Side-chain changes in a minibinder against a calmodulin-like protein

The starting design was an 85-residue helical minibinder, modeled against a putative calmodulin-like protein from Metakinetoplastina. Its second helix lay along a largely hydrophobic surface in the target's C-terminal half. Helix 3 faced the target's N-terminal region, helix 4 ran beside a loop and an acidic helix, and helix 1 touched that same loop.

Target sequence: MSRASIMKEAFELLQRDGKIPKASIPTALRAAGMNPSEEKLKEIMATAVDIDMAGYESLVTEHYDKTDTVEAVKEAFRVFDKDHNGTVSVAEFRHIMTTMGEKYTEEEFCDLIQGFDANGVIPYEKFVEKMLAPFTEHESA

Starting binder sequence: SPADEAADLADAKQITSEDLRARLLILIHVHLFYGFTDLARRVSRLFLRALDEGDMTVAQKREILRELRQVHRAFRREFREMRAA

All structures and mutation effects described here were computed predictions, not measurements. Each variant carried one binder mutation and was compared with the parent sequence, meaning the best design up to that point.

1. F47→I changed a helix 3 residue that only grazed target A31. With this mutation built in, the binder was predicted to be an essentially unchanged partner, and the parent sequence was kept. Isoleucine made no lasting target contact, which suggested that the phenylalanine had contributed little.

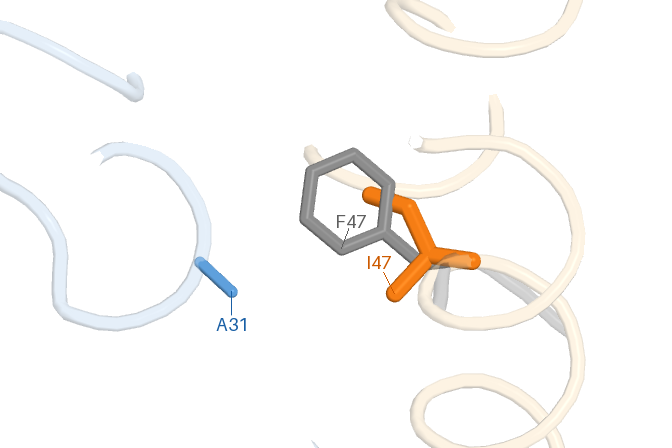
F47→I beside target A31, with the old side chain in gray, the new one in orange and target residues in blue. Each close-up shows one of several predicted models, with close polar atoms joined by dashes; the text counts only contacts that most of the models share.

2. H72→I replaced a helix 4 histidine that hydrogen-bonded to the backbone of target M97 and E102 and rested against E102 and Y104. When it was modeled, the complex was stabilized, and this variant became the parent sequence. Isoleucine settled against target T98, while binder D19 gained contact with target F80. Nonpolar packing may have suited this loop better than histidine's hydrogen bonds.

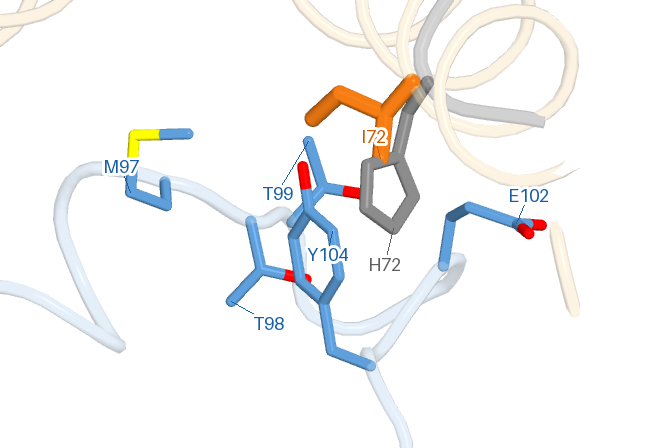
H72→I with target M97, T98, E102 and Y104.

3. I26→F enlarged a helix 2 residue nestled among target A76, F77, F80 and I96. The predicted effect was strongly affinity-reducing, and the mutation was dropped. The binder could not be placed reliably, so its new contacts were unknown. The ring was plausibly too bulky for a pocket that isoleucine already filled.

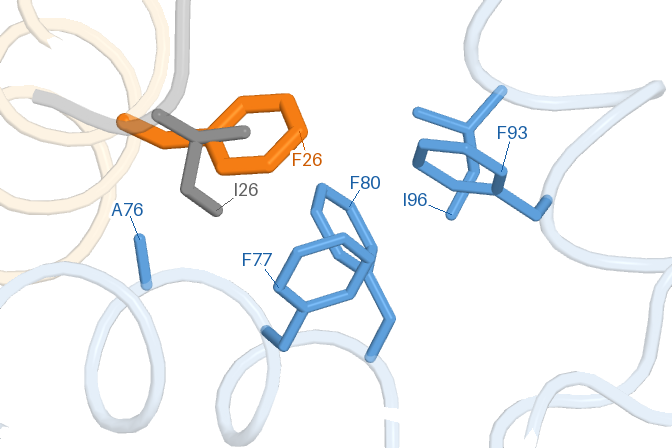
I26→F with target A76, F77, F80 and I96.

4. D19→E lengthened an acidic helix 2 residue that touched target F80. This variant was a stronger predicted binder than the parent sequence and replaced it. Glutamate contacted target V79 and F80 and formed a salt bridge with K82. Its extra methylene probably brought the charge within reach of that lysine.

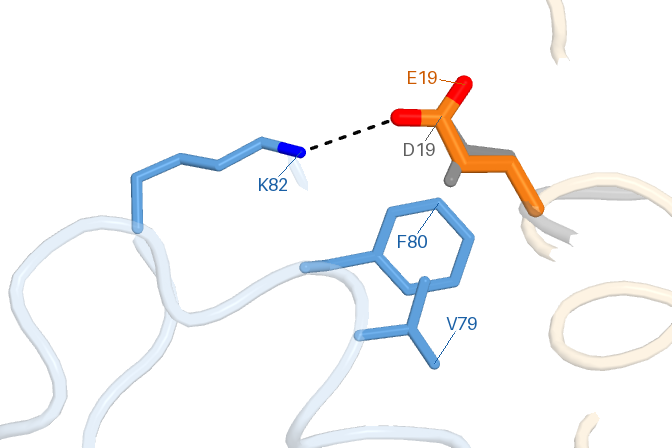
D19→E with target V79, F80 and K82.

5. R69→W removed a helix 4 arginine that hydrogen-bonded to target T99 and the M100 backbone. The target was predicted to hold this variant about as tightly, so arginine stayed. Tryptophan lay against T99 without either hydrogen bond, suggesting that those bonds were dispensable.

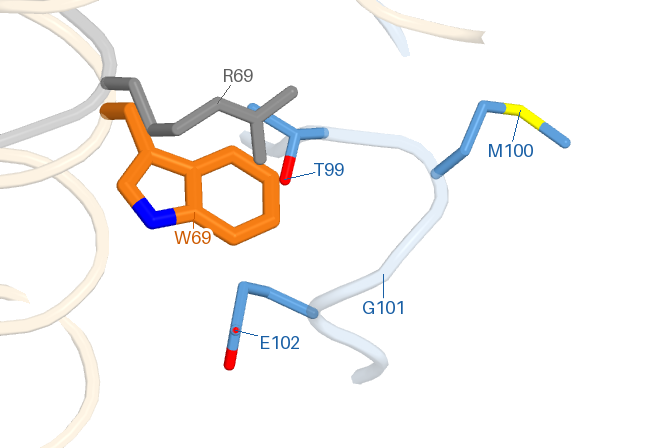
R69→W with target T99, M100, G101 and E102.

6. F47→W put a larger ring on helix 3, where phenylalanine now just brushed target R30. In the model, the complex was stabilized, and the mutation was carried forward. Tryptophan packed against target A31, and binder R83 gained a salt bridge with target E107. The indole probably spanned a gap that neither phenylalanine nor isoleucine could fill.

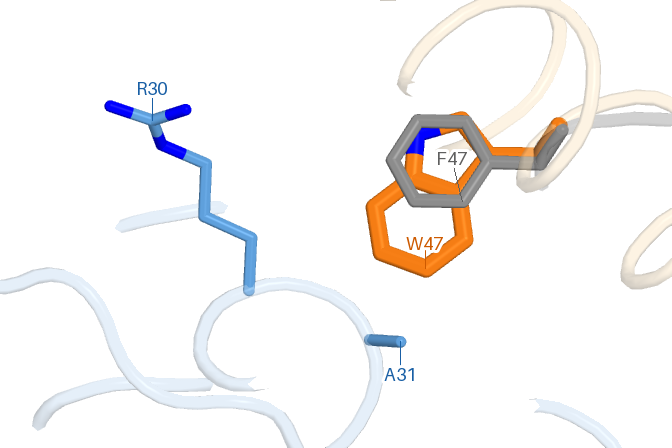
F47→W with target R30 and A31.

7. D11→E extended a helix 1 residue that scarcely reached target T99. The mutation was predicted to be affinity-neutral and was not kept. Glutamate gained a hydrogen bond to target H95, but a bond at the edge of an interface competes with water and may have added little.

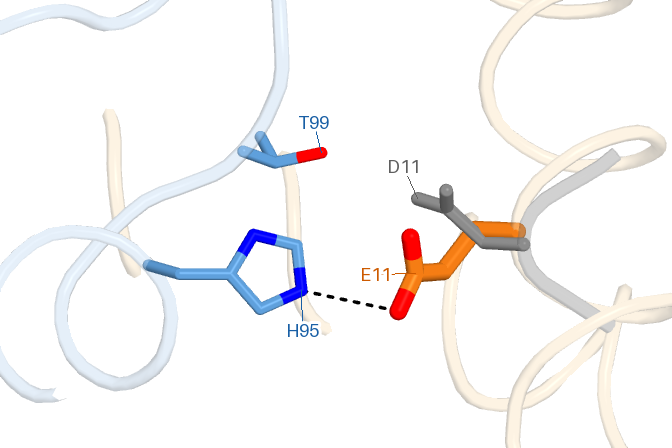
D11→E with target H95 and T99.

8. D52→K reversed the charge of a helix 3 residue lying against target L14. The result was a stronger predicted binder, which became the parent sequence. Lysine touched both L13 and L14 of the target without forming a salt bridge. Its long hydrocarbon stem likely suited these leucines better than a short carboxylate side chain did.

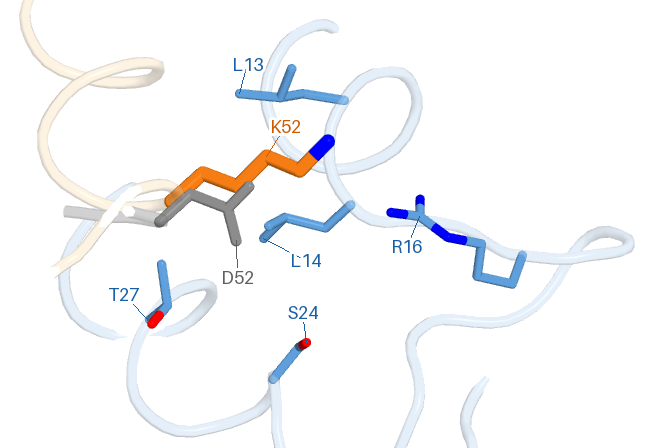
D52→K with target L13, L14, R16 and T27.

9. Y34→M replaced a helix 2 tyrosine that leaned on target L112 and hydrogen-bonded to Q114 and the backbone of D111 and L112. With methionine in place, the binder was expected to be a looser partner, so tyrosine stayed. The L112 contact survived, but the hydrogen bonds did not. Losing the ring along with its polar tip probably accounted for the decline.

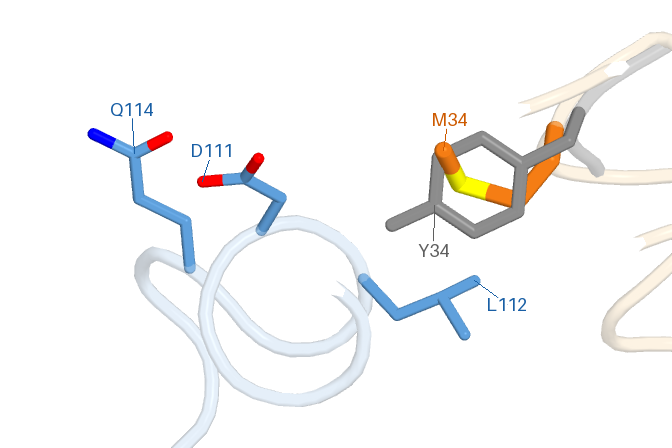
Y34→M with target D111, L112 and Q114.

10. R23→F changed a helix 2 arginine that lay against target I96 and donated hydrogen bonds to the backbone of I96 and T98. When it was modeled, the complex was greatly destabilized, and the variant was discarded. Phenylalanine touched target I96, M97 and M100, but binder I26 lost target I96 and binder V30 lost target M97. The rigid ring apparently disturbed neighboring packing as well as removing the hydrogen bonds.

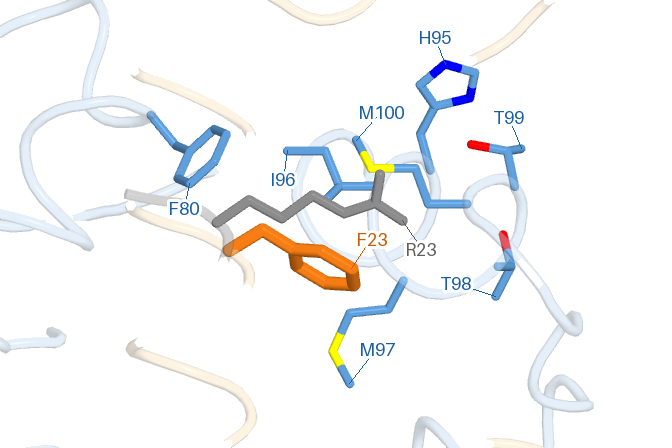
R23→F with target I96, M97, T98 and M100.

11. R23→K exchanged the same arginine, with its bonds to the target backbone, for lysine. The prediction was affinity-neutral, leaving the parent sequence in place. Lysine stayed against target I96 and hydrogen-bonded to the backbone of H95, I96 and T98. Taken with the phenylalanine result, this pointed to a preference for a flexible, positively charged donor.

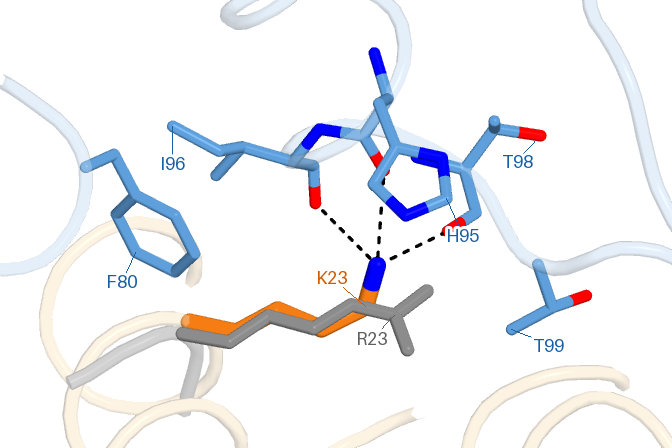
R23→K with target H95, I96 and T98.

12. Y34→N put a small amide in place of the tyrosine that engaged target D111, L112 and Q114. This variant was a weaker predicted binder than the parent sequence and was set aside. Asparagine kept the interactions with L112 and Q114 but lost the D111 backbone bond, and binder F79 came away from target L112. Since methionine also fell short, the site seemed to favor aromatic bulk combined with hydrogen bonding.

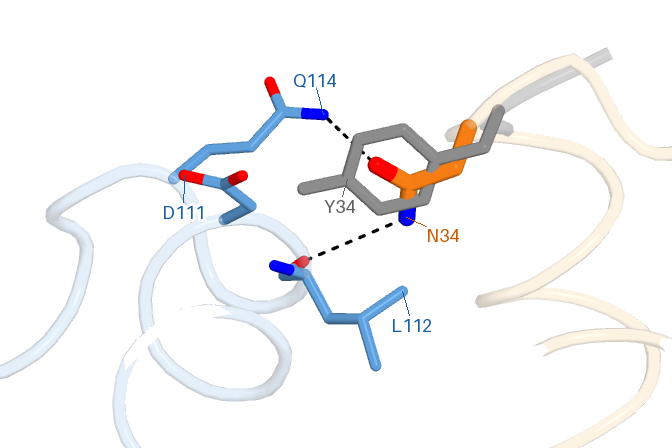
Y34→N with target D111, L112 and Q114.

13. R73→K altered a helix 4 residue salt-bridged to target E102. The target was predicted to find this variant an equivalent partner, and arginine was retained. Lysine still touched E102 but formed no salt bridge, so that pairing was probably worth little.

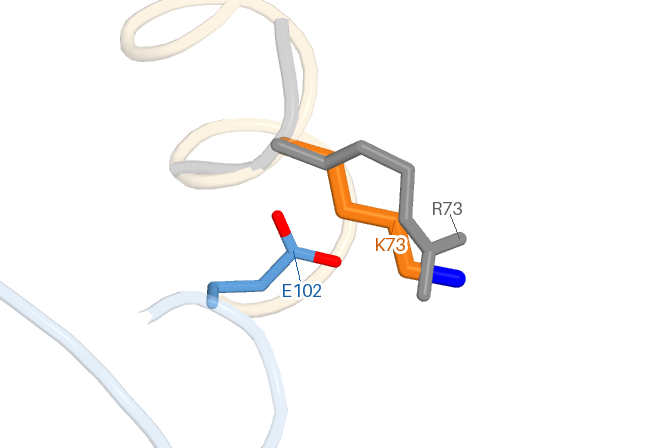
R73→K with target E102.

14. L51→Y introduced an aromatic side chain on helix 3, where leucine rested on target A31. The modeled complex was sharply destabilized, and leucine stayed. Tyrosine left A31 and lay against target T27 and R30 instead. It was likely too large for the space that leucine had occupied.

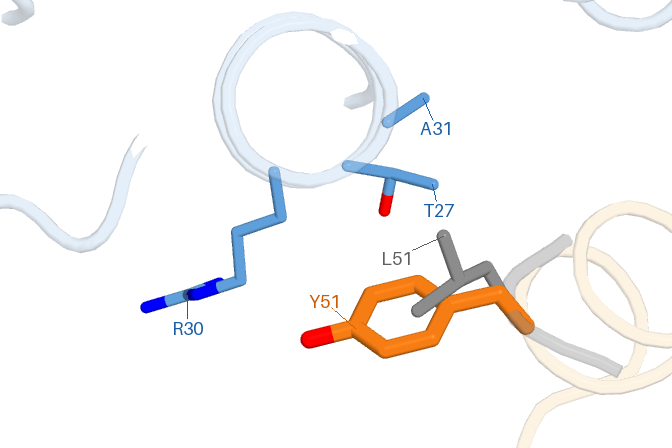
L51→Y with target T27, R30 and A31.

15. R80→H shortened a helix 4 residue that formed a salt bridge with target E108. The computed effect was affinity-neutral, and the parent sequence stood. Histidine had no persistent target contact, while binder R83 picked up a salt bridge with target E107, which may have compensated.

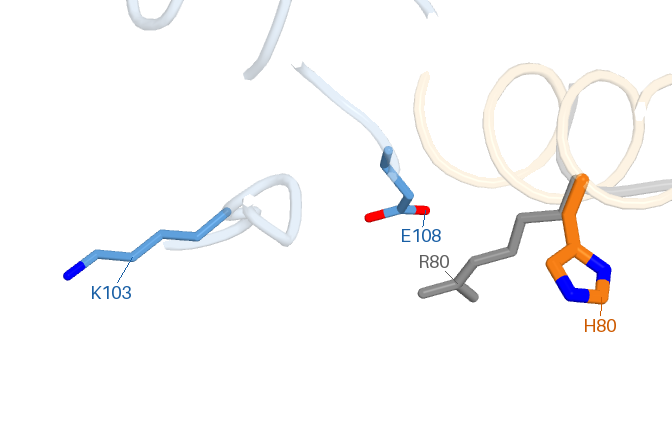
R80→H with target K103 and E108.

16. A40→L added bulk to a helix 3 position that made only glancing contact with target M1. This variant was a weaker predicted binder and was not adopted. Leucine packed against M1 with no contact lost elsewhere, so the contacts did not explain the result.

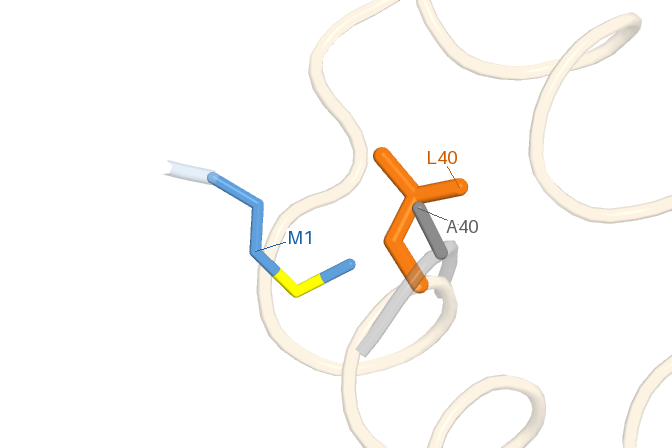
A40→L with target M1.

17. R83→K changed a helix 4 arginine that touched target E108 and formed a salt bridge with D111. With lysine there, the binder was expected to be about as tight a partner, and the parent sequence was kept. Lysine touched D111 without the bridge, and binder R23 lost its bonds to the target backbone. A new salt bridge between binder R69 and target E102 may have offset these losses.

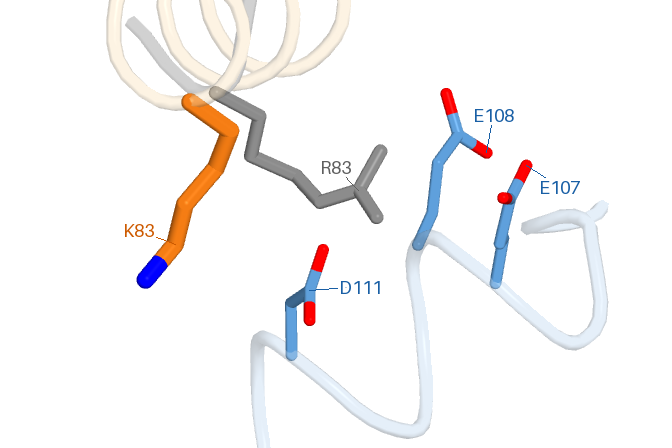
R83→K with target E107, E108 and D111.

18. R76→E reversed the charge of a helix 4 residue that contacted target E102 and Y104, hydrogen-bonded to the K103 backbone and paired with E108. When it was modeled, the complex was essentially unaffected, and arginine remained. Glutamate kept the Y104 contact but sat near the like charge of E102. Solvent may have screened the repulsion, and a salt bridge gained between binder R83 and target E107 may also have helped.

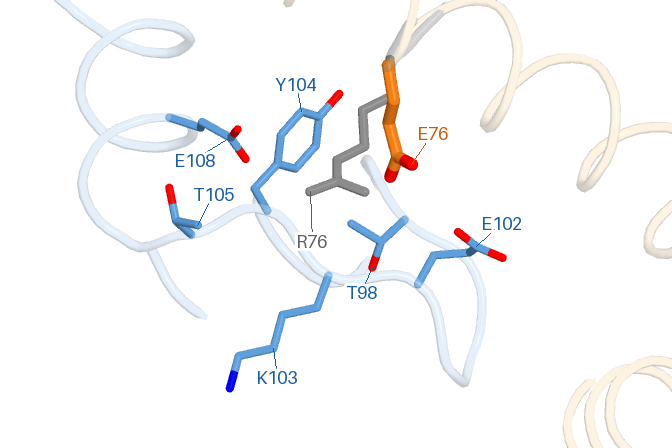
R76→E with target E102, K103, Y104 and E108.

19. L48→P placed proline within helix 3, where leucine contacted target E9, A10 and A31. The predicted effect was strongly affinity-reducing, and the mutation was rejected. Proline reached only E9, and binder K52 lost target L13 and L14. Lacking a backbone amide hydrogen, proline probably distorted the helix as well as giving up leucine's packing.

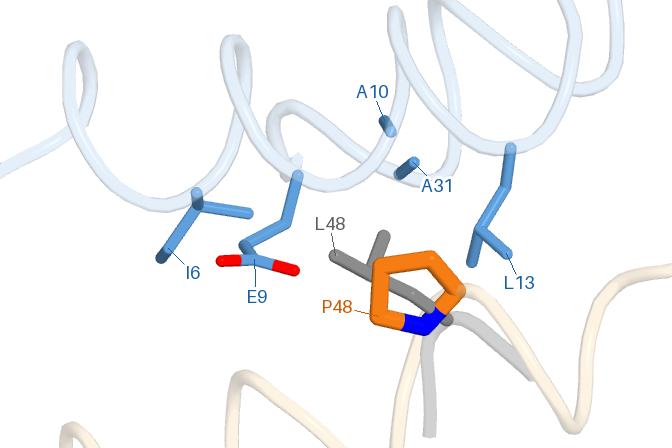
L48→P with target E9, A10, L13 and A31.

The best design in the series was variant 8, which combined D19→E, F47→W, D52→K and H72→I. It ranked far above the starting design, and its interface was predicted with confidence.

Final binder sequence: SPADEAADLADAKQITSEELRARLLILIHVHLFYGFTDLARRVSRLWLRALKEGDMTVAQKREILRELRQVIRAFRREFREMRAA

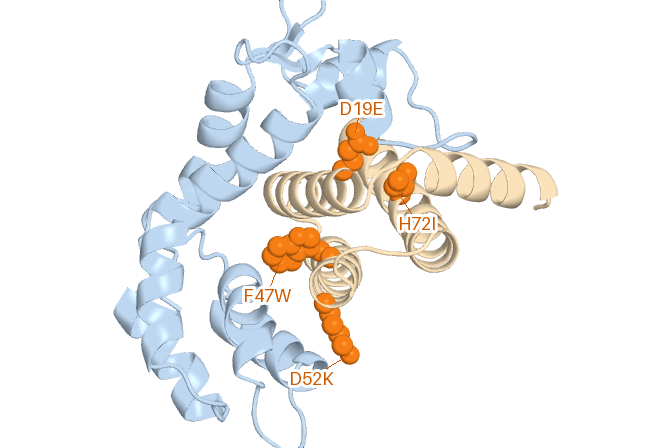
The whole final complex, with the target in pale blue, the binder in pale orange and side chains that differ from the start as orange spheres.

Overall, the predictions favored closely fitted hydrophobic packing from binder helices 2 and 3. On helix 2, that meant isoleucine at 26 in the pocket around target F77 and F80, supported by glutamate at 19 reaching target K82, arginine or lysine at 23 facing the target backbone, and tyrosine at 34 beside target L112. On helix 3, they favored tryptophan at 47 and leucines at 48 and 51 around target A31, with lysine at 52 along target L13 and L14. On helix 4, isoleucine was preferred to histidine at 72, whereas the arginines at 69, 73, 76, 80 and 83 each tolerated the single replacement tried, suggesting that none was essential alone. The changes to avoid, according to the predictions, were chiefly phenylalanine at 23 or 26, tyrosine at 51 and proline at 48, followed by methionine or asparagine at 34 and leucine at 40.